# Shaping a minibinder against dual specificity phosphatase 28

The target was dual specificity phosphatase 28 from Cyprinidae, possibly a single domain of it: MLQLSTVTDCLLISNARSACSNELIQKEEVTLCINVSKQQPFPSIRVSTLRVPVYDDPQEDLYKYFDCCADAIANEAERGGRTVVYCKNGHSRSATVCLAYLMKHQGLTLTDAFQVVKSARSVVEPNPGFWTQLERYEQDLKIRRSASHS

The starting design was a helical minibinder of 78 residues: QQEQQEEFELLKKIAAQLSEAEKEYYRQLGITLLIKHFDVNRKEAEEFAADRAAEGEANSLAFLLSLIRQIAAAEAQQ

A model of the two together, with the target as the first chain:
């Protein structure tokens, strides 16, 4: 079944087969596609795109993309747009990016952010390497917030 | 956006004139491109193609054209 799953009012998650449906992209009013894969295709409809070229592998570095992806989602929402984040299967890479956004821009803990994404798409499961990177990001954000106001 | 809509209307006209054999030929070409260029095995490529066909032949043709453009763009970056 093809589906773009709603994470927040501005953010959706899916697999590549679903994200490549022009009908779903139009129906959900998606304006930005973040493709978290080395080689999965983009949809044929012309919307803004961003490729995060990584494999679903615990050794891959997604951490270095967390800020730019989280900010792209937030900036698109500020412009009145909606973002779909996808990877091949919609299980690990895309979930990881969505979690980074929720922690940075919604202020959620990693545990609470995971519940939000899991409720939207029950199959999500960041690989253990990505989970470790998310734990690191949570601590990094905590430090940044203390430094800016302390 | 108007240019994209005009292209889609043309693809609808082309799709309406295709025989079943021609539709199958273009489907197989899209499958071949997915396997060769987009990290998709044959079973997955067949599912991709079936999804686009279920949305209408014009969408199948639009996706095929888009794959060709994406391949061309990736090669231009070399």
């Amino acid at each position: 079944m093809l589906q773009l799953s709603t994470v927040t009012d501005c953010l959706l998650i899916s697999n590549a087969r679903s994200a490549c449906s022009n009908e779903l992209i139009q129906k959900e009013e998606v304006t930005l596609c973040i493709n978290v894969s080395k080689q999965q295709p983009f949809p044929s409809i012309r919307v803004s795109t961003l490729r995060v070229p990584v494999y679903d592998d615990p050794q891959e570095d997604l951490y270095k993309y967390f800020d730019c992806c989280a900010d792209a989602i937030a900036n698109e929402a500020e412009r009145g747009g909606r973002t779909v984040v996808y990877c091949k299967n919609g299980h690990s890479r895309s979930a990881t990016v969505c979690l980074a956004y929720l922690m940075k821009h919604q202020g959620l803990t990693l545990t609470d952010a995971f519940q939000v994404v899991k409720s939207a798409r029950s199959v999500v499961e960041p690989n253990p390497g990505f989970w470790t990177q998310l734990e690191r990001y949570e601590q990094d954000l905590k430090i940044r917030r203390s430094a800016s106001h302390s | 956006q108007q240019e994209q809509q005009e292209e889609f209307e043309l693809l609808k006209k082309i799709a309406a004139q295709l025989s079943e054999a021609e539709k199958e030929y273009y489907r197989q070409l899209g499958i071949t491109l997915l396997i060769k260029h987009f990290d998709v095995n044959r079973k997955e490529a067949e599912e991709f193609a079936a999804d686009r066909a279920a949305e209408g032949e014009a969408n199948s043709l639009a996706f095929l054209l888009s794959l060709i453009r994406q391949i061309a763009a990736a090669e231009a970056q070399q």

The site combined a helical patch of the target, around Ala16, Arg17 and Cys20, with a loop running from Gln39 to Arg46. The binder's Phe38, Phe48 and Phe63 gathered around target Pro41, while acidic residues on binder helix 3 formed salt bridges with target Arg17 and Lys88.

All the structures and binding effects here came from computational prediction, with no laboratory measurement behind them. Each trial was made on the best design up to that point, called the template, and compared with it. Edits always refer to binder residues.

## The face over target Cys20, Pro41 and Ser44

Trial 1 combined Phe38→His + Arg52→Lys + Leu67→Val. Phe38 had rested against target Gln39 and Pro41, Arg52 had hydrogen-bonded to the backbone of target Arg17 and leaned on Ser21, and Leu67 had only grazed target Pro41. The variant came out far behind in the prediction. It could not be placed reliably on the target, so there were no new contacts to interpret and no way to blame a single edit.

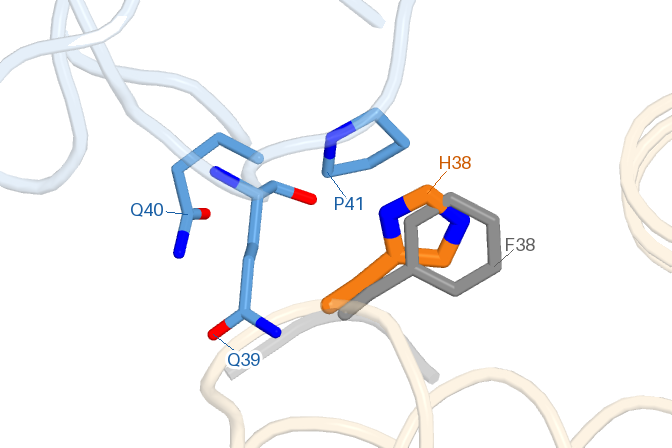
Phe38→His, with the old side chain in gray, the new one in orange, and target Gln39, Gln40 and Pro41 in blue. Only one of the repeated predictions is pictured each time, with dashes for its possible hydrogen bonds; the description keeps to bonds found in a majority of the models.

Trial 2 made Gln70→Val in helix 4, where the glutamine had lain against target Phe42 and hydrogen-bonded to its backbone. Predicted binding was weaker. The binder adopted a different pose, with Val70 against target Asp67 and Cys68. A valine side chain cannot form hydrogen bonds, so the edit probably removed a link that helped position this end of the helix.

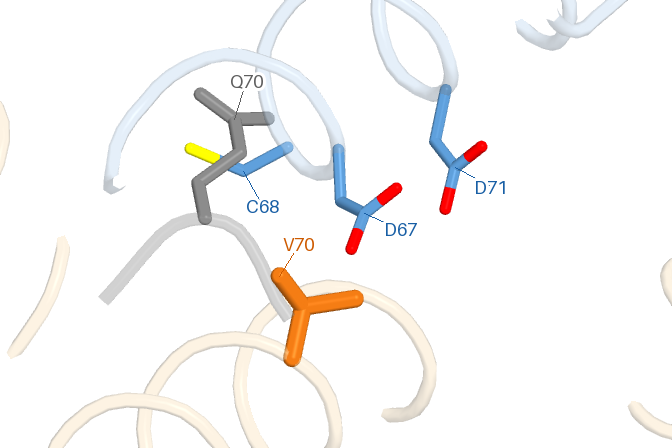
Gln70→Val near target Asp67, Cys68 and Asp71, with the old binder superimposed on the new pose.

In trial 3, Ser60→Ala changed a helix 4 residue that had no consistent contact with the target. The design came out ahead in the prediction and became the template. Ala60 made no lasting contact either, but the backbone of binder His37 gained a hydrogen bond to target Gln39. Alanine favors helices more than serine does, so the benefit may have come through a steadier binder fold.

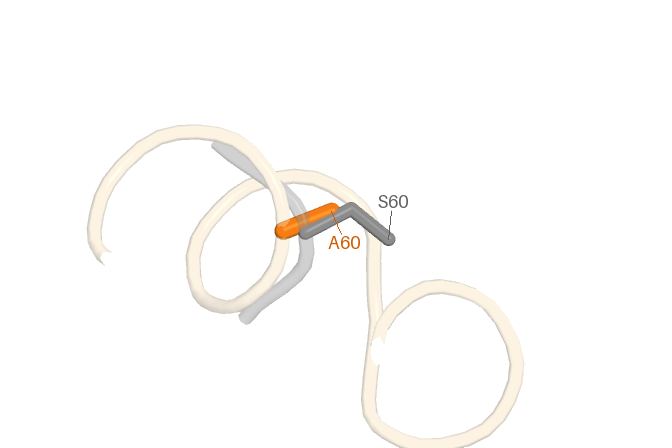
Ser60→Ala, with no target residue near enough to be drawn.

Trial 4, Phe63→His, replaced a ring that had packed against target Cys20 and Pro41. This weakened predicted binding. His63 only brushed target Ser44, and although binder Asp51 gained packing against target Arg17, binder His37 lost its bond to target Gln39 and binder Arg52 left target Ser21. The smaller, more polar histidine was probably a poorer cover for the nonpolar cysteine and proline.

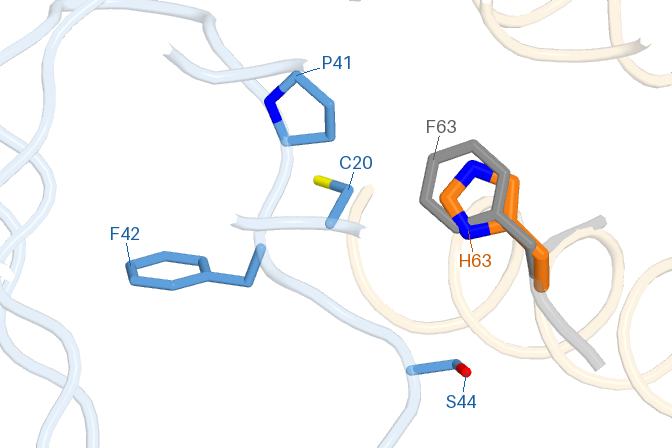
Phe63→His with target Cys20, Pro41, Phe42 and Ser44.

Trial 5 introduced Phe38→Asp in the loop after helix 2. In the template, Phe38 sat on target Pro41 and hydrogen-bonded through its own backbone to target Gln40. Predicted binding was much weaker. Asp38 kept neither interaction and merely skimmed target Gln39, Gln40 and Pro41. A carboxylate is costly to strip of water, and the proline likely offered nothing to repay that cost.

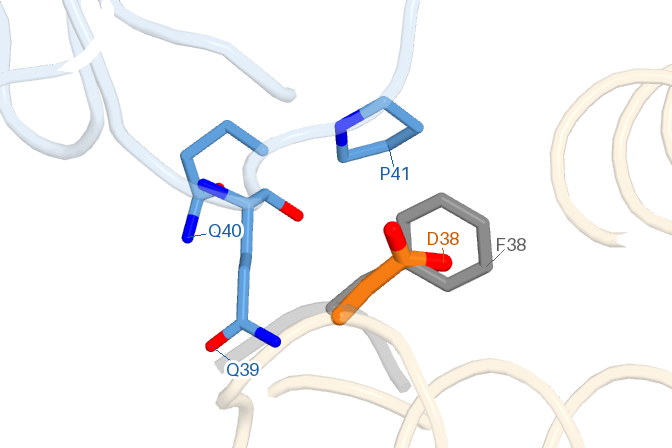
Phe38→Asp with target Gln39, Gln40 and Pro41.

Trial 6 made Phe63→Ser, again replacing the ring over target Cys20 and Pro41. In the prediction it fell far behind the template. Ser63 had no stable contact, the pose shifted, and binder Gln4, His37 and Phe38 lost hydrogen bonds to the target loop. Together with the milder loss from histidine, this suggested that nonpolar bulk at position 63 helped seat the whole binder.

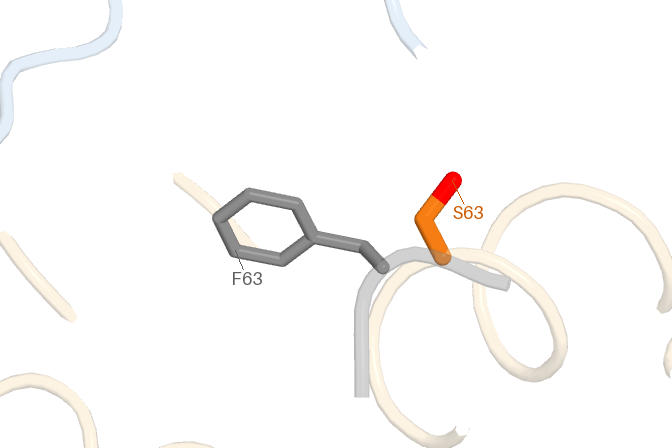
Ser63 in place of Phe63, with the old binder superimposed on the new pose and no target residue close enough to draw.

The edit in trial 7 was Ser66→Asn, at a serine that had nestled against target Ser44. It came out behind in the prediction. Asn66 nevertheless kept that packing and added hydrogen bonds to the backbone of target Phe42 and Pro43. The contacts did not explain the loss, although new hydrogen bonds often only replace ones already made with water.

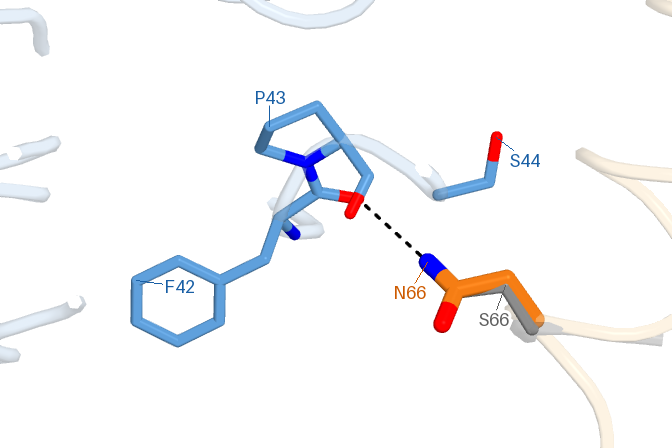
Ser66→Asn beside target Phe42, Pro43 and Ser44.

## The binder's N-terminus and the loop facing target Gln39 and Gln40

Trial 8 joined Gln1→Asp + Asp39→Ser + Arg52→Asn. Gln1 had grazed target Arg46, and Asp39 had packed against target Gln39 while its backbone bonded to target Gln40 and Lys88. Arg52 had reached the backbone of target Arg17 and lain against Ser21. Predicted binding was weaker for the combination.

Asp1 formed a salt bridge with target Arg46, Ser39 added a hydrogen bond to target Gln39, and binder Glu55 gained bonds to the backbone of target Asn22 and Glu23. However, Ser39 lacked the link to target Lys88, and Asn52 scarcely reached target Cys20. These losses may have outweighed the gains, but the edits could not be judged separately.

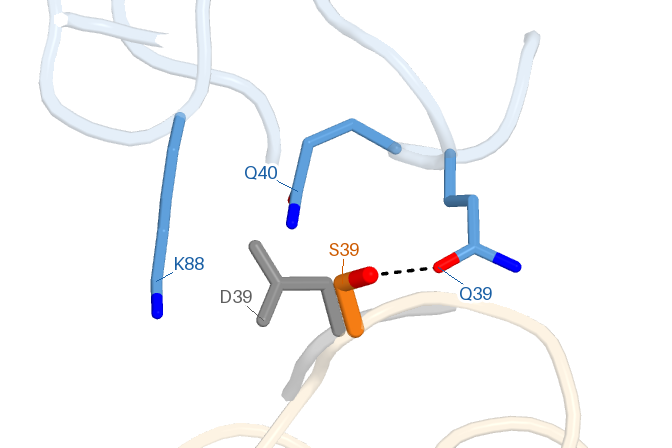
Asp39→Ser with target Gln39, Gln40 and Lys88.

Trial 9 tested Gln1→Trp + Gln4→His + Phe38→Asn. Gln1 had been in marginal contact with target Arg46, Gln4 had packed against that arginine and bonded to its backbone, and Phe38 had engaged target Gln40 and Pro41. Predicted binding was essentially unchanged, and the template stayed.

Trp1 found no regular partner, His4 lay against target Ile45 and Arg46 without the hydrogen bond, and binder Arg52 lost its packing on target Ser21. Asn38 preserved the phenylalanine's contacts and also bonded to the backbone of target Gln39. Asparagine is close to aspartate in size, so the setback in trial 5 probably owed more to charge than to the missing ring, although the accompanying edits left that uncertain.

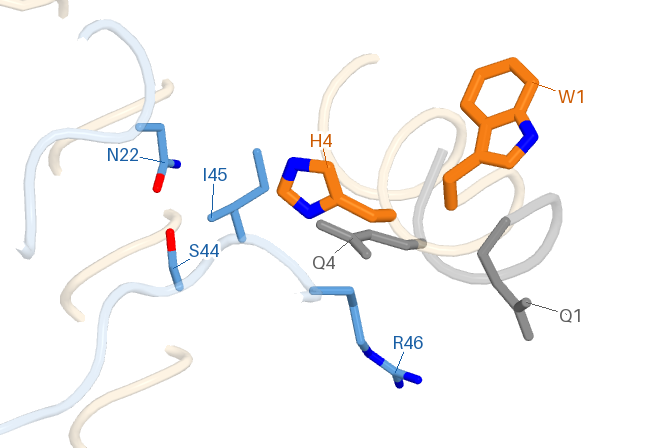
Gln4→His and Gln1→Trp with target Asn22, Ser44, Ile45 and Arg46.

Trial 10 brought together Asp39→Tyr + Glu55→His + Ala62→Asn. Asp39 had contacted target Gln39, Gln40 and Lys88, Glu55 had hydrogen-bonded to target Ser21 while lying against the like-charged target Glu23, and Ala62 had skimmed target Ser44. The result was far weaker predicted binding.

Tyr39 lost the backbone bond to target Lys88, His55 kept only the packing on target Glu23, and Asn62 remained peripheral. Binder Arg52 traded packing on target Ser21 for a salt bridge with Glu23, binder Gln4 lost its bond to target Arg46, and binder Phe63 came away from target Cys20. Any relief of charge repulsion was apparently too small to offset this wider disturbance.

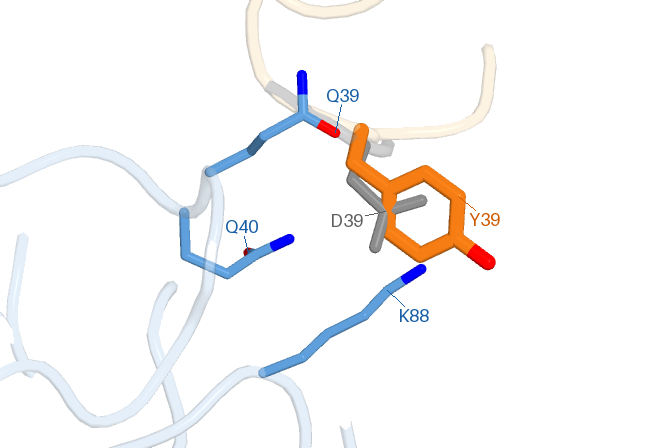
Asp39→Tyr alongside target Gln39, Gln40 and Lys88.

Trial 11 made Asp39→Thr alone, at the residue that packed on target Gln39 and bonded through its backbone to target Gln40 and Lys88. The prediction put it behind the template. Thr39 kept the packing and hydrogen-bonded to target Gln39, but its backbone bonds disappeared, as did that of neighboring Phe38. Branched threonine may have favored a different loop shape. Serine, tyrosine and threonine variants had all lost the link to target Lys88, suggesting that aspartate helped hold the loop near this positive charge.

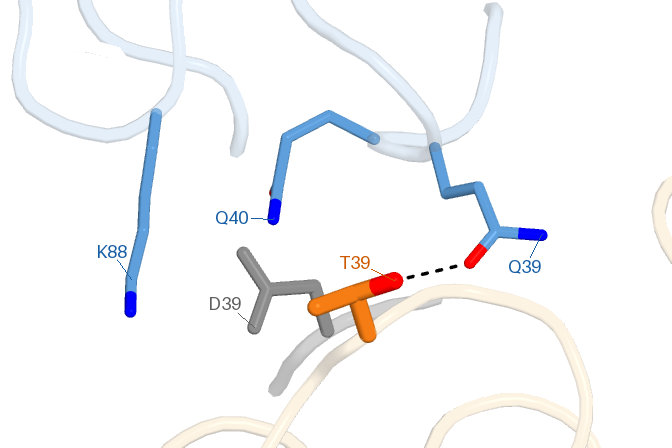
Asp39→Thr facing target Gln39, Gln40 and Lys88.

In trial 12, Val40→Leu changed the next loop residue, which had only lightly touched target Gln40. Predicted binding was stronger, and Leu40 joined Ala60 in the template. Leucine merely brushed target Gln40 and Lys88, while binder Asp39 lost its bond to target Gln40, and binder Glu47 and Arg52 lost some packing. The contacts did not account for the gain, though moving the side chain's branch away from the backbone may have relaxed the loop.

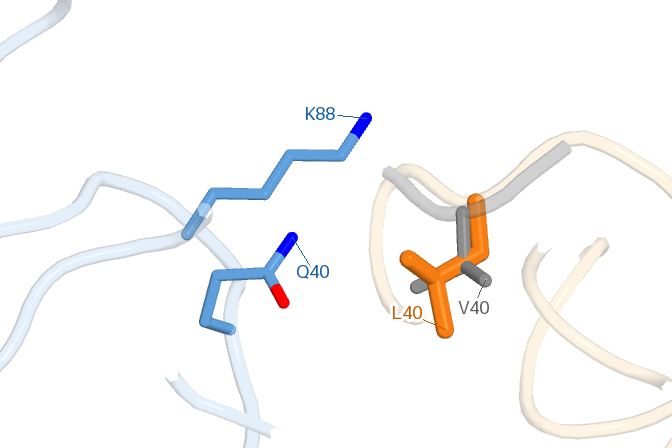
Val40→Leu near target Gln40 and Lys88.

## Helices 3 and 4 against the target backbone

Trial 13 made Arg52→Gln. In this template, the arginine hydrogen-bonded to the backbone of target Arg17 and Cys20 and packed against the cysteine. The variant landed far behind in the prediction. The pose moved, Gln52 made only glancing contact with target Cys20, Ser21 and Asn22, and binder Asp39 stopped packing on target Gln39. Arginine's long reach and hydrogen-bond donors seemed to anchor helix 3 in this setting.

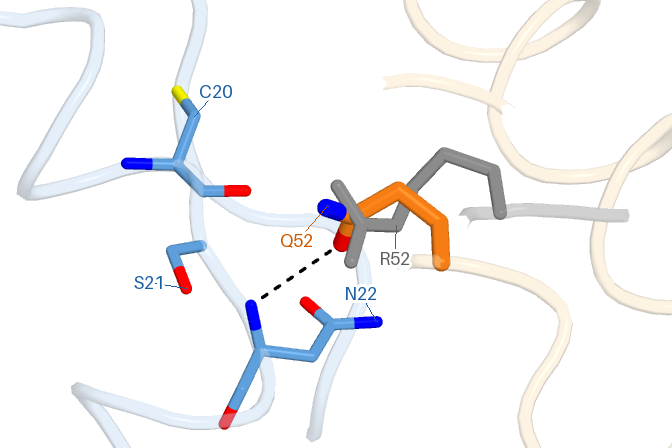
Arg52→Gln near target Cys20, Ser21 and Asn22, with the old binder overlaid on the new pose.

Trial 14 combined Gly30→Met + Arg52→Gln + Gln70→Glu. Gly30 in helix 2 had no consistent target contact, Arg52 had held the backbone of target Arg17 and Cys20, and Gln70 had rested on target Pro41 and Phe42, bonding to the latter's backbone. This set came out ahead in the prediction, and all three edits entered the template.

Glu70 retained the glutamine's contacts and added a salt bridge to target Arg51. Gln52 now bonded to the backbone of target Cys20, binder Glu55 reached that of target Asn22 and Glu23, and binder Glu47 packed against target Arg17 again. Met30 had no lasting target contact but may have stiffened its helix. That effect, the salt bridge or both could have made Gln52 acceptable, but neither accompanying edit was tested alone.

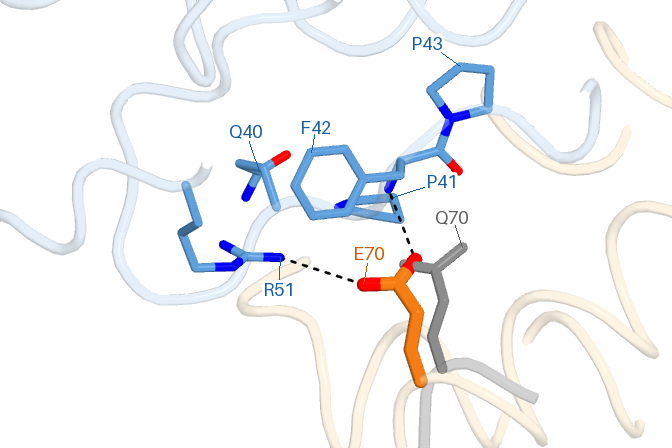
Gln70→Glu with target Gln40, Pro41, Phe42, Pro43 and Arg51.

## Around target Lys88 and Arg17

Trial 15 introduced Leu40→Arg, where leucine had grazed target Gln40 and Lys88. The prediction came out about level, so the template kept leucine. Arg40 hydrogen-bonded to target Gln40 and lay along target Lys88, which gained a salt bridge with binder Asp39. Lost packing between binder Glu47 and target Arg17, and between binder Phe63 and target Ser44, may have canceled those gains.

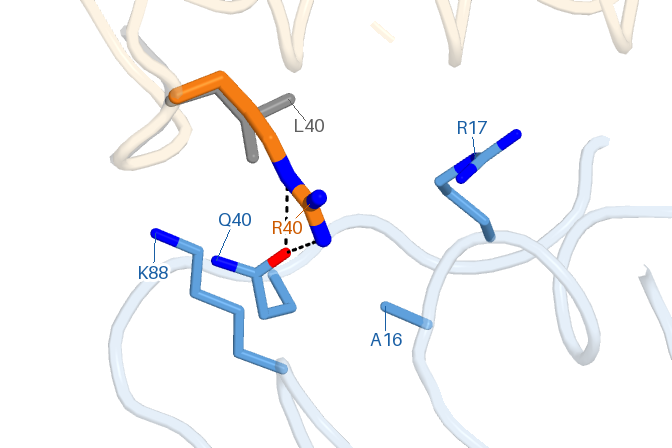
Leu40→Arg with target Ala16, Arg17, Gln40 and Lys88.

Trial 16, Leu40→His, replaced the same leucine at the fringe of target Gln40 and Lys88. Predicted binding hardly moved, and the edit was not kept. His40 packed against both residues and bonded to the glutamine, while binder His37 lost its bond to target Gln39 and binder Glu47 its packing on target Arg17. Position 40 seemed exposed enough to accept varied side chains without gaining much from polar contacts.

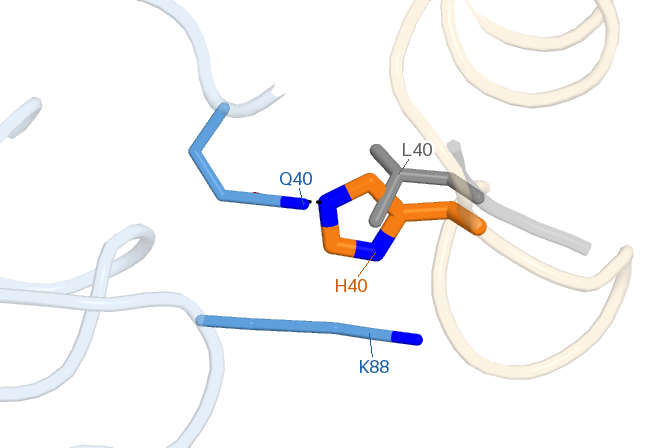
Leu40→His beside target Gln40 and Lys88.

In trial 17, Asp51→Tyr replaced a residue that had packed against target Leu2 and formed a salt bridge with target Arg17. There was no clear change in predicted binding, and the template stood. Tyr51 lay against both target residues, so aromatic packing plausibly made up for the lost charge pair, especially with binder Glu47 still bridging to that arginine.

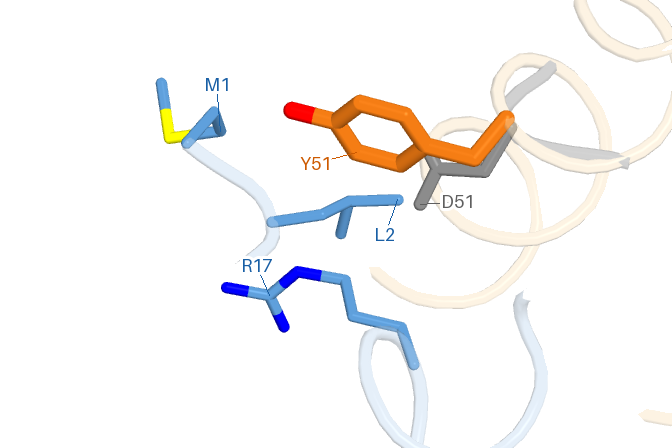
Asp51→Tyr with target Met1, Leu2 and Arg17.

Trial 18 made Phe38→His + Phe48→Glu + Glu55→Arg. Phe38 had engaged target Gln40 and Pro41, Phe48 had covered target Ala16, Arg17, Cys20 and Pro41, and Glu55 had hydrogen-bonded along target Ser21 to Glu23. Predicted binding was far weaker, and no trustworthy arrangement of the complex emerged. Burying a charge at position 48 was a plausible cause, but His38 had also been present in trial 1, and no edit here was isolated.

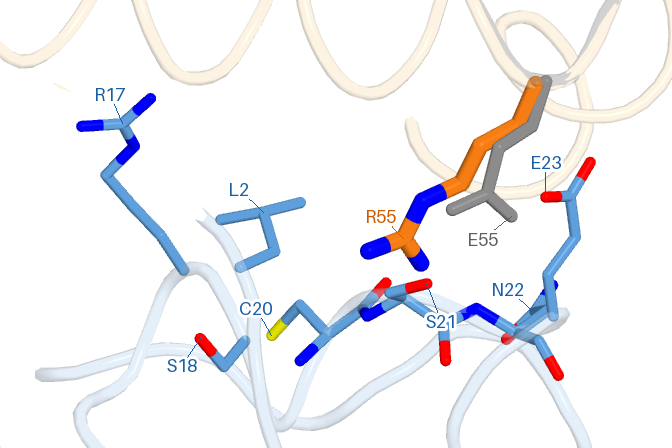
Glu55→Arg among target residues including Ser21, Asn22 and Glu23, with the variant superimposed on the earlier design's pose.

## The interface as a whole

The best design was the template from trial 14, carrying Gly30→Met + Val40→Leu + Arg52→Gln + Ser60→Ala + Gln70→Glu. It came out far ahead of the starting design in the prediction, and its interface was modelled with confidence.

Its sequence was: QQEQQEEFELLKKIAAQLSEAEKEYYRQLMITLLIKHFDLNRKEAEEFAADQAAEGEANALAFLLSLIREIAAAEAQQ

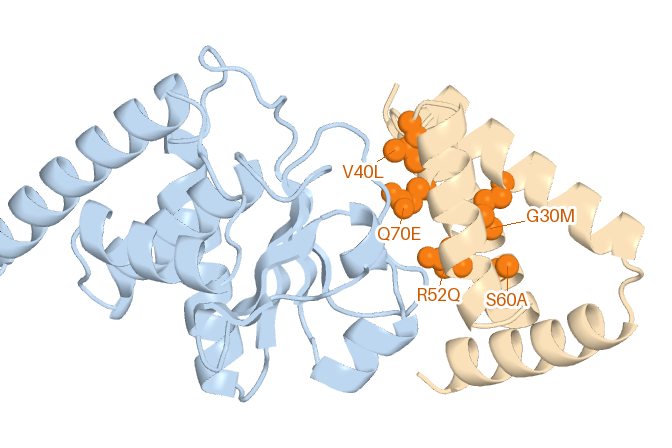
The whole final complex, with the target in pale blue, the binder in pale orange and the side chains that differ from the start as orange spheres.

The predictions favored a nonpolar center over target Cys20 and Pro41, supplied by binder Phe48 and Phe63, with Phe38 and Leu67 also against the proline. The evidence was clearest for Phe63, whereas Phe48 was changed only in combination. Position 38 accepted asparagine in one set of edits.

Around that center, the favored design used polar side chains suited to the target's exposed backbone and positive charges. Binder Asp39 and Glu44 faced target Lys88, binder Glu47 and Asp51 met target Arg17, and binder Glu70 linked the backbone of target Phe42 with target Arg51. Tyrosine served about equally well at position 51. Position 52 did best when it bonded to the target backbone, through arginine or, alongside Met30 and Glu70, glutamine. Binder Ala60 and Leu40 helped despite little or no direct contact.

The predictions argued against smaller polar residues at binder position 63, aspartate at 38, valine at 70, asparagine at 66 and replacement of Asp39. Added hydrogen bonds were often no advantage, and the favored designs kept the nonpolar center covered and the binder seated along the target loop.